# Reading mutations in a minibinder for a TetR-like protein

The target is a TetR-like C-terminal domain-containing protein from Actinomycetota.

Target sequence: RAGGDALRAVAAAYRDYARRHPGRYPAAQRSPDADDPDHVAASDRAVGAIYAILRGYGLDGDDAVDATRTLRSALHGFLALESAGGFGLPRDVDRSYDRLVAGLDVAFRSWPREG

Starting minibinder: SDEFVKQLKELAEKIDDLLDENPDPDDAQIEELIVLLGLLNYMVRSIEDPENYGITEEIYESDKKSYEKYKKIVEKH

Folding the sequences together gives this model.
Amino acid sequence: RAGGDALRAVAAAYRDYARRHPGRYPAAQRSPDADDPDHVAASDRAVGAIYAILRGYGLDGDDAVDATRTLRSALHGFLALESAGGFGLPRDVDRSYDRLVAGLDVAFRSWPREG
Amino acid sequence: SDEFVKQLKELAEKIDDLLDENPDPDDAQIEELIVLLGLLNYMVRSIEDPENYGITEEIYESDKKSYEKYKKIVEKH
Repeated sequence: RAGGDALRAVAAAYRDYARRHPGRYPAAQRSPDADDPDHVAASDRAVGAIYAILRGYGLDGDDAVDATRTLRSALHGFLALESAGGFGLPRDVDRSYDRLVAGLDVAFRSWPREG
Repeated sequence: SDEFVKQLKELAEKIDDLLDENPDPDDAQIEELIVLLGLLNYMVRSIEDPENYGITEEIYESDKKSYEKYKKIVEKH
């Protein structure tokens, strides 16, 4: 299916949650030593769902691992900075987010392939 | 515009309720639900606006399989 439209929908869901729940966004602190099996299982399923988006770009295997890390890092980074009040310049932050997601779409369409 | 769209919207609404109800959620569980909500919203839009999204019989059947998988995941919460 069209990966770009699915990417935009998922990115919107991330931001909608972060805006409605600024203290509860998933980038919140979690102990690195936590080995809760339910946490691990949920994390695996979230990554699996993201792989579905990346398959829409023709990315799988190691390519999907790196692309998932890129996707999650970009969204978490933007939303963490926004939550902390880090965007002080008088520019429409909604537009900046749309540009980030559009940039990810371009990156995934031209992502270097291992196989 | 049909029963499947209603099912997708109902599952998306249940996810939205779960995201709002949990006062101290695990961040991996939240991220899972966020991603699923986005995918369900995409599926609804694609069926309701097929001219823009180019839905085919193959895509529709794939969406039904994904829905059943997502429904099982949500029921564990």

Every structure and binding outcome here is a computational prediction, and none comes from an assay.

## D24->Y + I73->V

The binder's loop residue D24 has no lasting target contact, while I73 in helix 3 rests against target R45. What happens with tyrosine and valine?

Predicted affinity increases, making this design the incumbent, the best so far and the basis for further mutations. Y24 hydrogen-bonds through the backbone to target R24, and V73 only grazes target R45. The new bond may help, but neither mutation is tested alone.

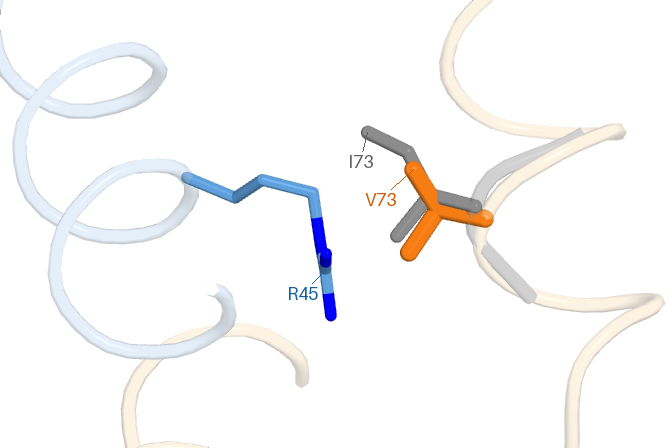
I73->V beside target R45, with the old side chain gray, the new one orange and target residues blue, as in all close-ups. Each close-up shows one of several predicted models, with close polar atoms joined by dashes; the text counts only contacts that most of the models share.

## A28->Q + Y42->F

In binder helix 2, A28 nestles against target H39, A42 and S43, and Y42 lies on target D5 and A6. How do glutamine and phenylalanine fare?

They come out far behind in the prediction. Q28 reaches instead to target P32 and the R30 backbone, while F42 adds target A2. The binder shifts, and its E31 loses a hydrogen bond to target H76. Glutamine may be too long for alanine's niche.

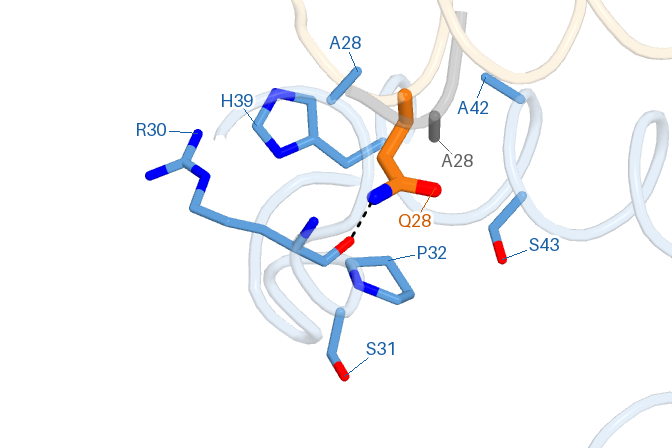
A28->Q with target R30, P32, H39, A42 and S43.

## Y24->D + E31->Y

Binder Y24 has its backbone bond to target R24. E31, in helix 2, hydrogen-bonds to target Y14 and H76 and forms a salt bridge with R72. What follows from restoring D24 and making position 31 aromatic?

Predicted affinity decreases sharply. D24 merely brushes target R24, and Y31 leans on target Y14 without any of glutamate's polar bonds. Losing that network is probably the larger cost.

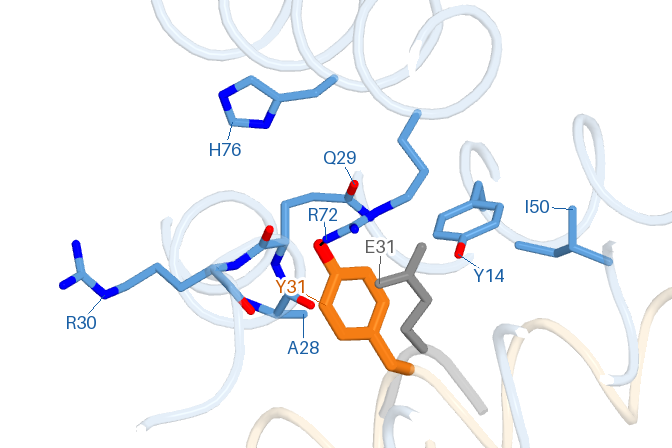
E31->Y among target Y14, R72 and H76.

## L19->A + P23->F

L19 in binder helix 1 touches target Y17, while P23 in the loop has no regular partner. Can one shrink and the other grow?

The design falls far behind in the prediction. A19 still meets target Y17, F23 finds no partner, and binder E31 loses its bond to target H76. Less hydrophobic cover for the tyrosine, or a looser loop without proline, could be responsible.

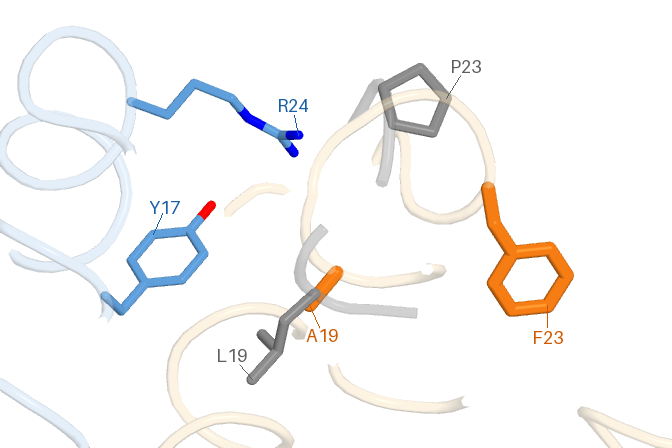
L19->A + P23->F with target Y17 and R24.

## E31->Q + Y42->F

Binder E31 links target Y14, R72 and H76, and Y42 covers target D5 and A6. Will close chemical relatives serve?

There is a large decrease in predicted affinity. Q31 keeps only the bond to target Y14, and F42 again adds target A2. Both neutral replacements for E31 lose the salt bridge, suggesting that charge matters, although the missing hydroxyl at position 42 may contribute.

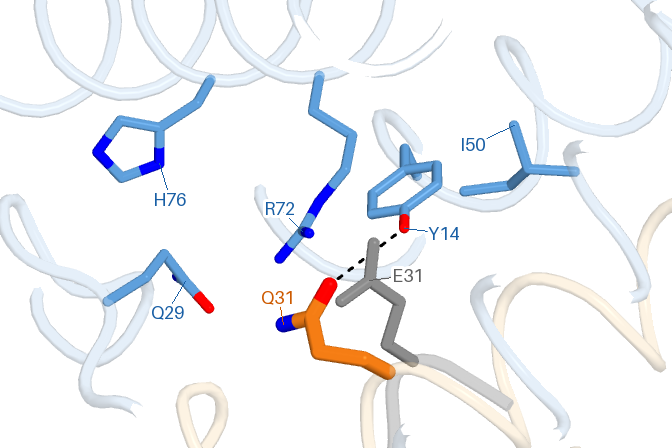
E31->Q near target Y14, R72 and H76.

## D20->L + D26->A

D20 in binder helix 1 pairs with target R20 and hydrogen-bonds to H21; the loop's D26 hydrogen-bonds to target H39. What if both become nonpolar?

The prediction puts this design well behind. L20 scarcely reaches either partner, and A26 touches target H39 without bonding. These polar sites seem to need more than simple contact.

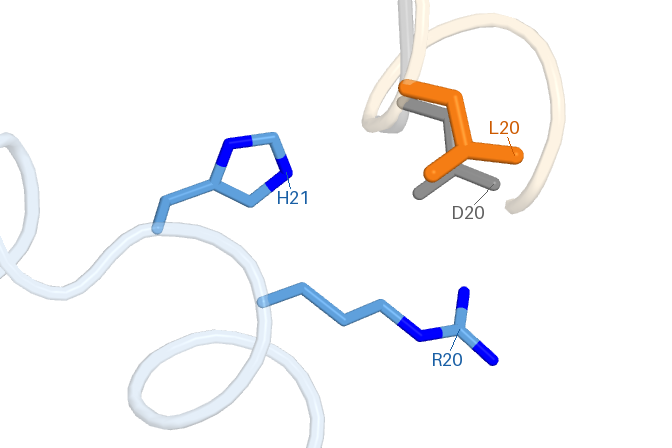
D20->L beside target R20 and H21.

## P25->L + D63->Q

Neither the binder's loop residue P25 nor D63 in helix 3 consistently touches the target. Does changing them matter?

Predicted affinity increases, and this becomes the incumbent. Neither new residue engages the target. Binder L39 regains a contact with target I53, but that also occurs in poorer designs, so the contacts leave the gain unexplained.

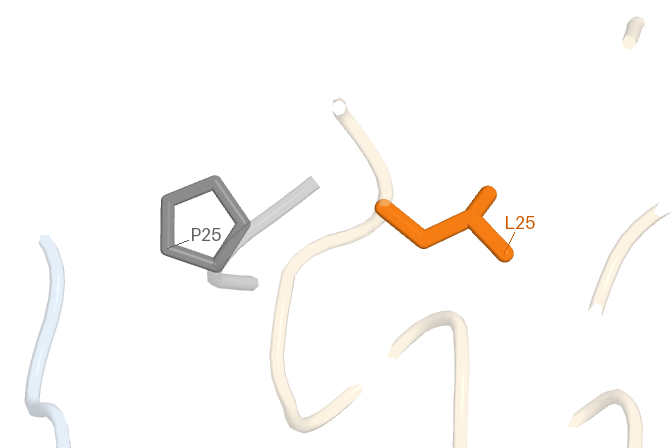
P25->L, with the old binder laid onto the new pose and no target residue near enough to draw.

## D16->E + V73->F

D16 in binder helix 1 forms a salt bridge with target R20, and V73 grazes target R45. How do larger side chains do?

They come out behind in the prediction. Neither holds a target contact, although binder E58 gains a salt bridge with target R55. Glutamate's extra methylene may carry the charge out of position for target R20.

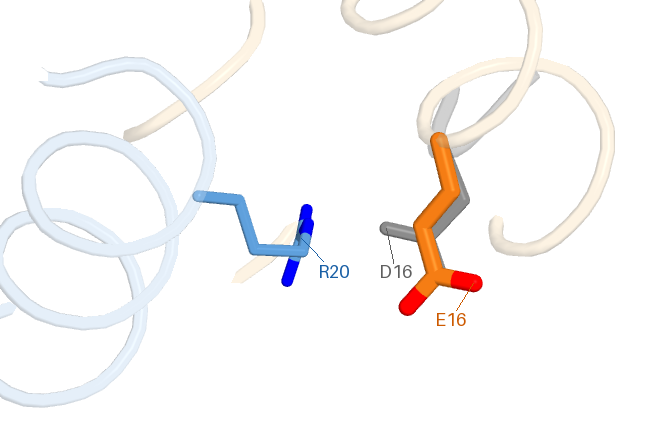
D16->E with target R20.

## D27->H + A28->I

Binder D27, early in helix 2, touches target A28 and hydrogen-bonds to target H39. The binder's own A28 sits against target H39, A42 and S43. What do histidine and isoleucine bring?

Predicted affinity decreases. H27 just skims target R30, while I28 keeps alanine's partners and adds target P32. The lost hydrogen bond or crowding at position 28 could explain this.

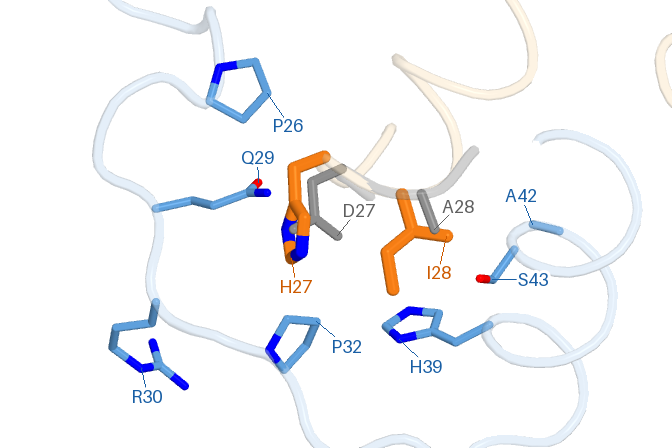
D27->H + A28->I among target R30, P32, H39, A42 and S43.

## I47->T + E75->D

Binder I47 in helix 2 and E75 in helix 3 both lack stable target contacts. What is the effect of threonine and aspartate?

This pair comes out ahead in the prediction and is carried forward in the new incumbent. Neither residue engages the target, but binder K76 no longer sits near target R45. Easing that repulsion between positive charges might help.

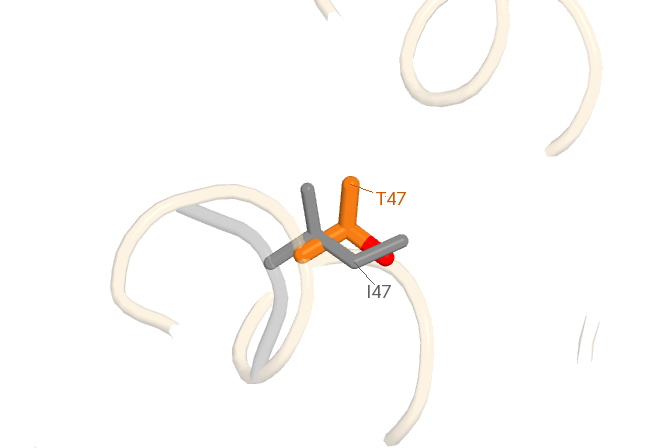
I47->T, with no target residue near enough to draw.

## D16->E + A28->G

Binder D16 pairs with target R20, and A28 fits against target H39, A42 and S43. Can the first lengthen while the second loses its methyl?

The design lands behind the incumbent in the prediction. E16 again misses the salt bridge, G28 hardly meets its partners, and binder D26 and D27 lose hydrogen bonds to target H39 and R30, respectively. Either mutation could be costly.

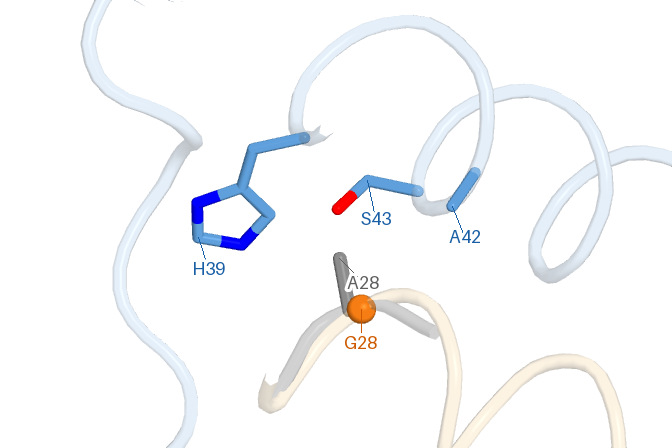
A28->G facing target H39, A42 and S43.

## A28->G + V35->I

Binder A28 occupies its niche by target H39, while V35 in helix 2 sits among target V10, Y14, A49 and I50. What if one shrinks as the other grows?

Predicted affinity goes down. I35 adds target A46, but G28 makes only faint contact. Glycine may leave a gap, and it generally destabilizes helices.

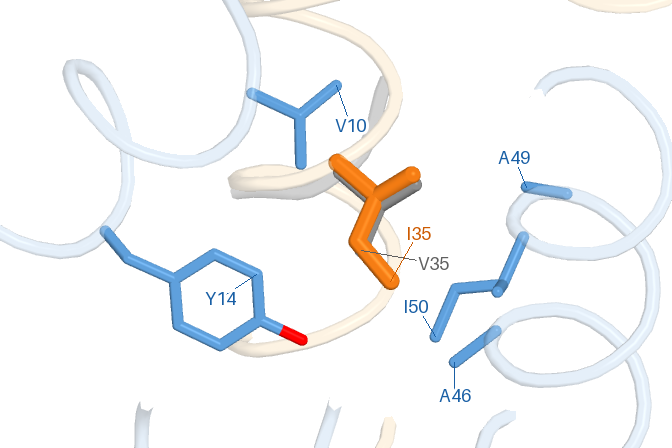
V35->I among target V10, Y14, A46, A49 and I50.

## D26->N + V35->I

Binder D26 bonds to target H39 but lies near the similarly charged target D36; V35 fills the hydrophobic patch around target V10. How do asparagine and isoleucine compare?

Predicted affinity is essentially unchanged, and the incumbent stays. N26 sheds both the repulsion and the hydrogen bond, which may cancel out. I35 again adds target A46 and appears tolerated, pointing to glycine as the previous design's problem.

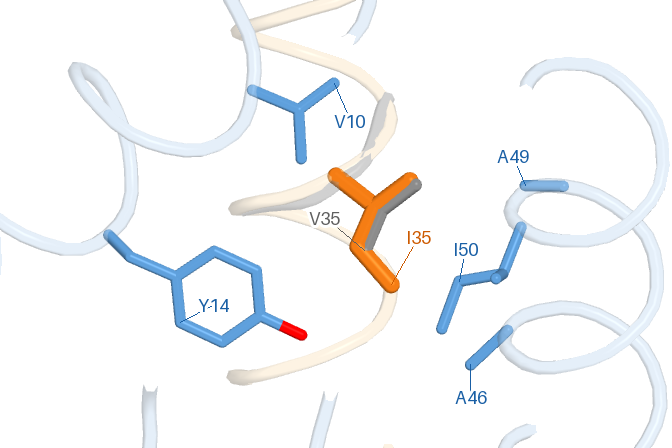
V35->I with target V10, Y14, A46, A49 and I50.

## A28->G + R45->G

Binder A28 meets target H39, A42 and S43, while the binder's R45 lightly touches target A9. Can helix 2 take glycine at both?

The prediction shows a decrease in affinity. G28 makes a backbone hydrogen bond to target H39, but binder D26 loses its own, and G45 has no partner. Poorer packing and a floppier helix are plausible causes.

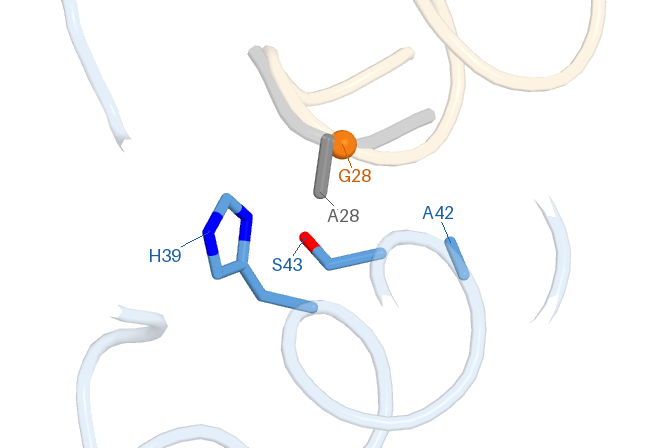
A28->G beside target H39, A42 and S43.

## E13->K + A28->G

E13 in binder helix 1 has no consistent partner, and A28 lies against target H39, A42 and S43. What does a charge reversal do alongside glycine?

This design comes out behind in the prediction. K13 stays unengaged and G28 only skims target A42 and S43, while binder D27 trades its hydrogen bond to target R30 for a salt bridge. Every design containing G28 has trailed, which suggests alanine's methyl matters.

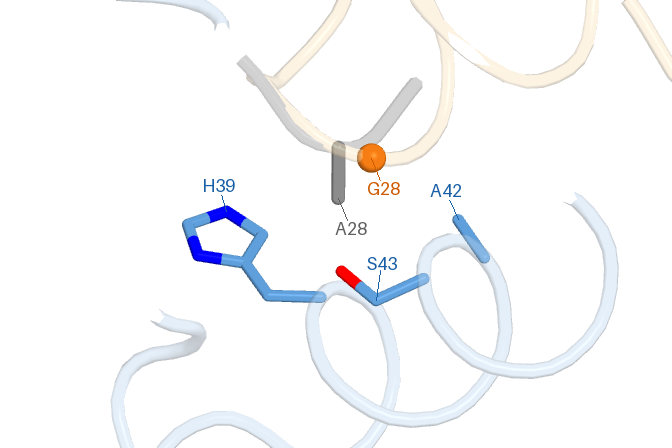
A28->G near target H39, A42 and S43.

## E32->F + I34->Y

In binder helix 2, E32 forms a salt bridge with target R45 and touches A46, while I34 lies against target A13, Y14 and Y17. How do aromatic rings fare here?

Predicted affinity decreases steeply. F32 retains contact but cannot form the salt bridge, and Y34 loses target A13. Both the missing charge and a poorer fit may count.

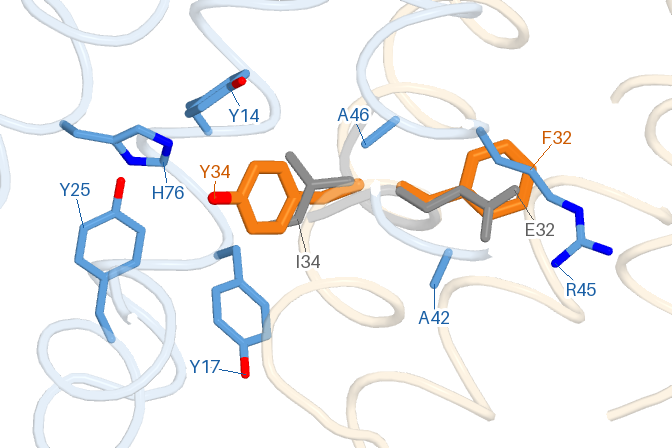
E32->F + I34->Y with target Y14, Y17, R45 and A46.

## I30->W + E32->M

I30 in binder helix 2 rests on target Y17, and E32 pairs with target R45. What happens with tryptophan and methionine?

They finish far behind in the prediction. W30 adds target R24 and M32 adds target A42, but the salt bridge disappears and binder K76 again approaches target R45. Lost charge pairing, common to both replacements of E32, is a likely cause, though tryptophan's bulk may also hurt.

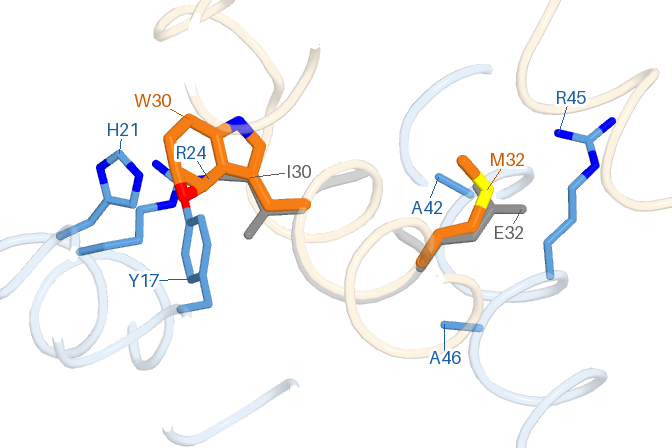
I30->W + E32->M with target Y17, R24, A42 and R45.

## What this target wants

The best design carries D24->Y + P25->L + I47->T + D63->Q + I73->V + E75->D. It comes out far ahead of the start in the prediction, with a confidently modelled interface.

Final minibinder: SDEFVKQLKELAEKIDDLLDENPYLDDAQIEELIVLLGLLNYMVRSTEDPENYGITEEIYESQKKSYEKYKKVVDKH

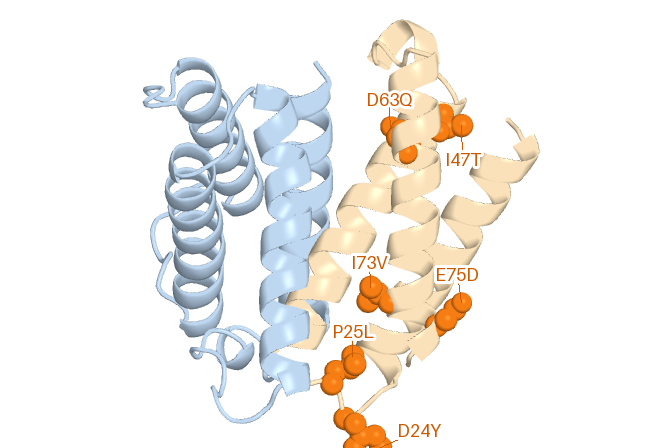
The final complex, with the target pale blue, the binder pale orange and side chains that differ from the start as orange spheres.

The gains arise at or beyond the interface's edge, and mutations came in pairs, so individual preferences are inferences.

The predictions favor acidic binder residues facing the target's arginines and histidines: E31 at target R72, H76 and Y14; E32 at target R45; D16 and D20 at target R20, with D20 also reaching H21; and D26 and D27 near target H39. Asparagine appears acceptable at position 26.

They also favor aliphatic side chains at binder L19, I30 and I34 around target Y17, and valine or isoleucine at position 35, beside L39 on the target's V10 and A49 patch. Binder position 28 does best as alanine, and Y42 is worth keeping against target D5 and A6.

The changes to avoid, according to these predictions, are neutralizing binder E31 or E32, making D20 nonpolar, lengthening D16, shrinking or enlarging A28, and putting large rings at positions 30 and 34.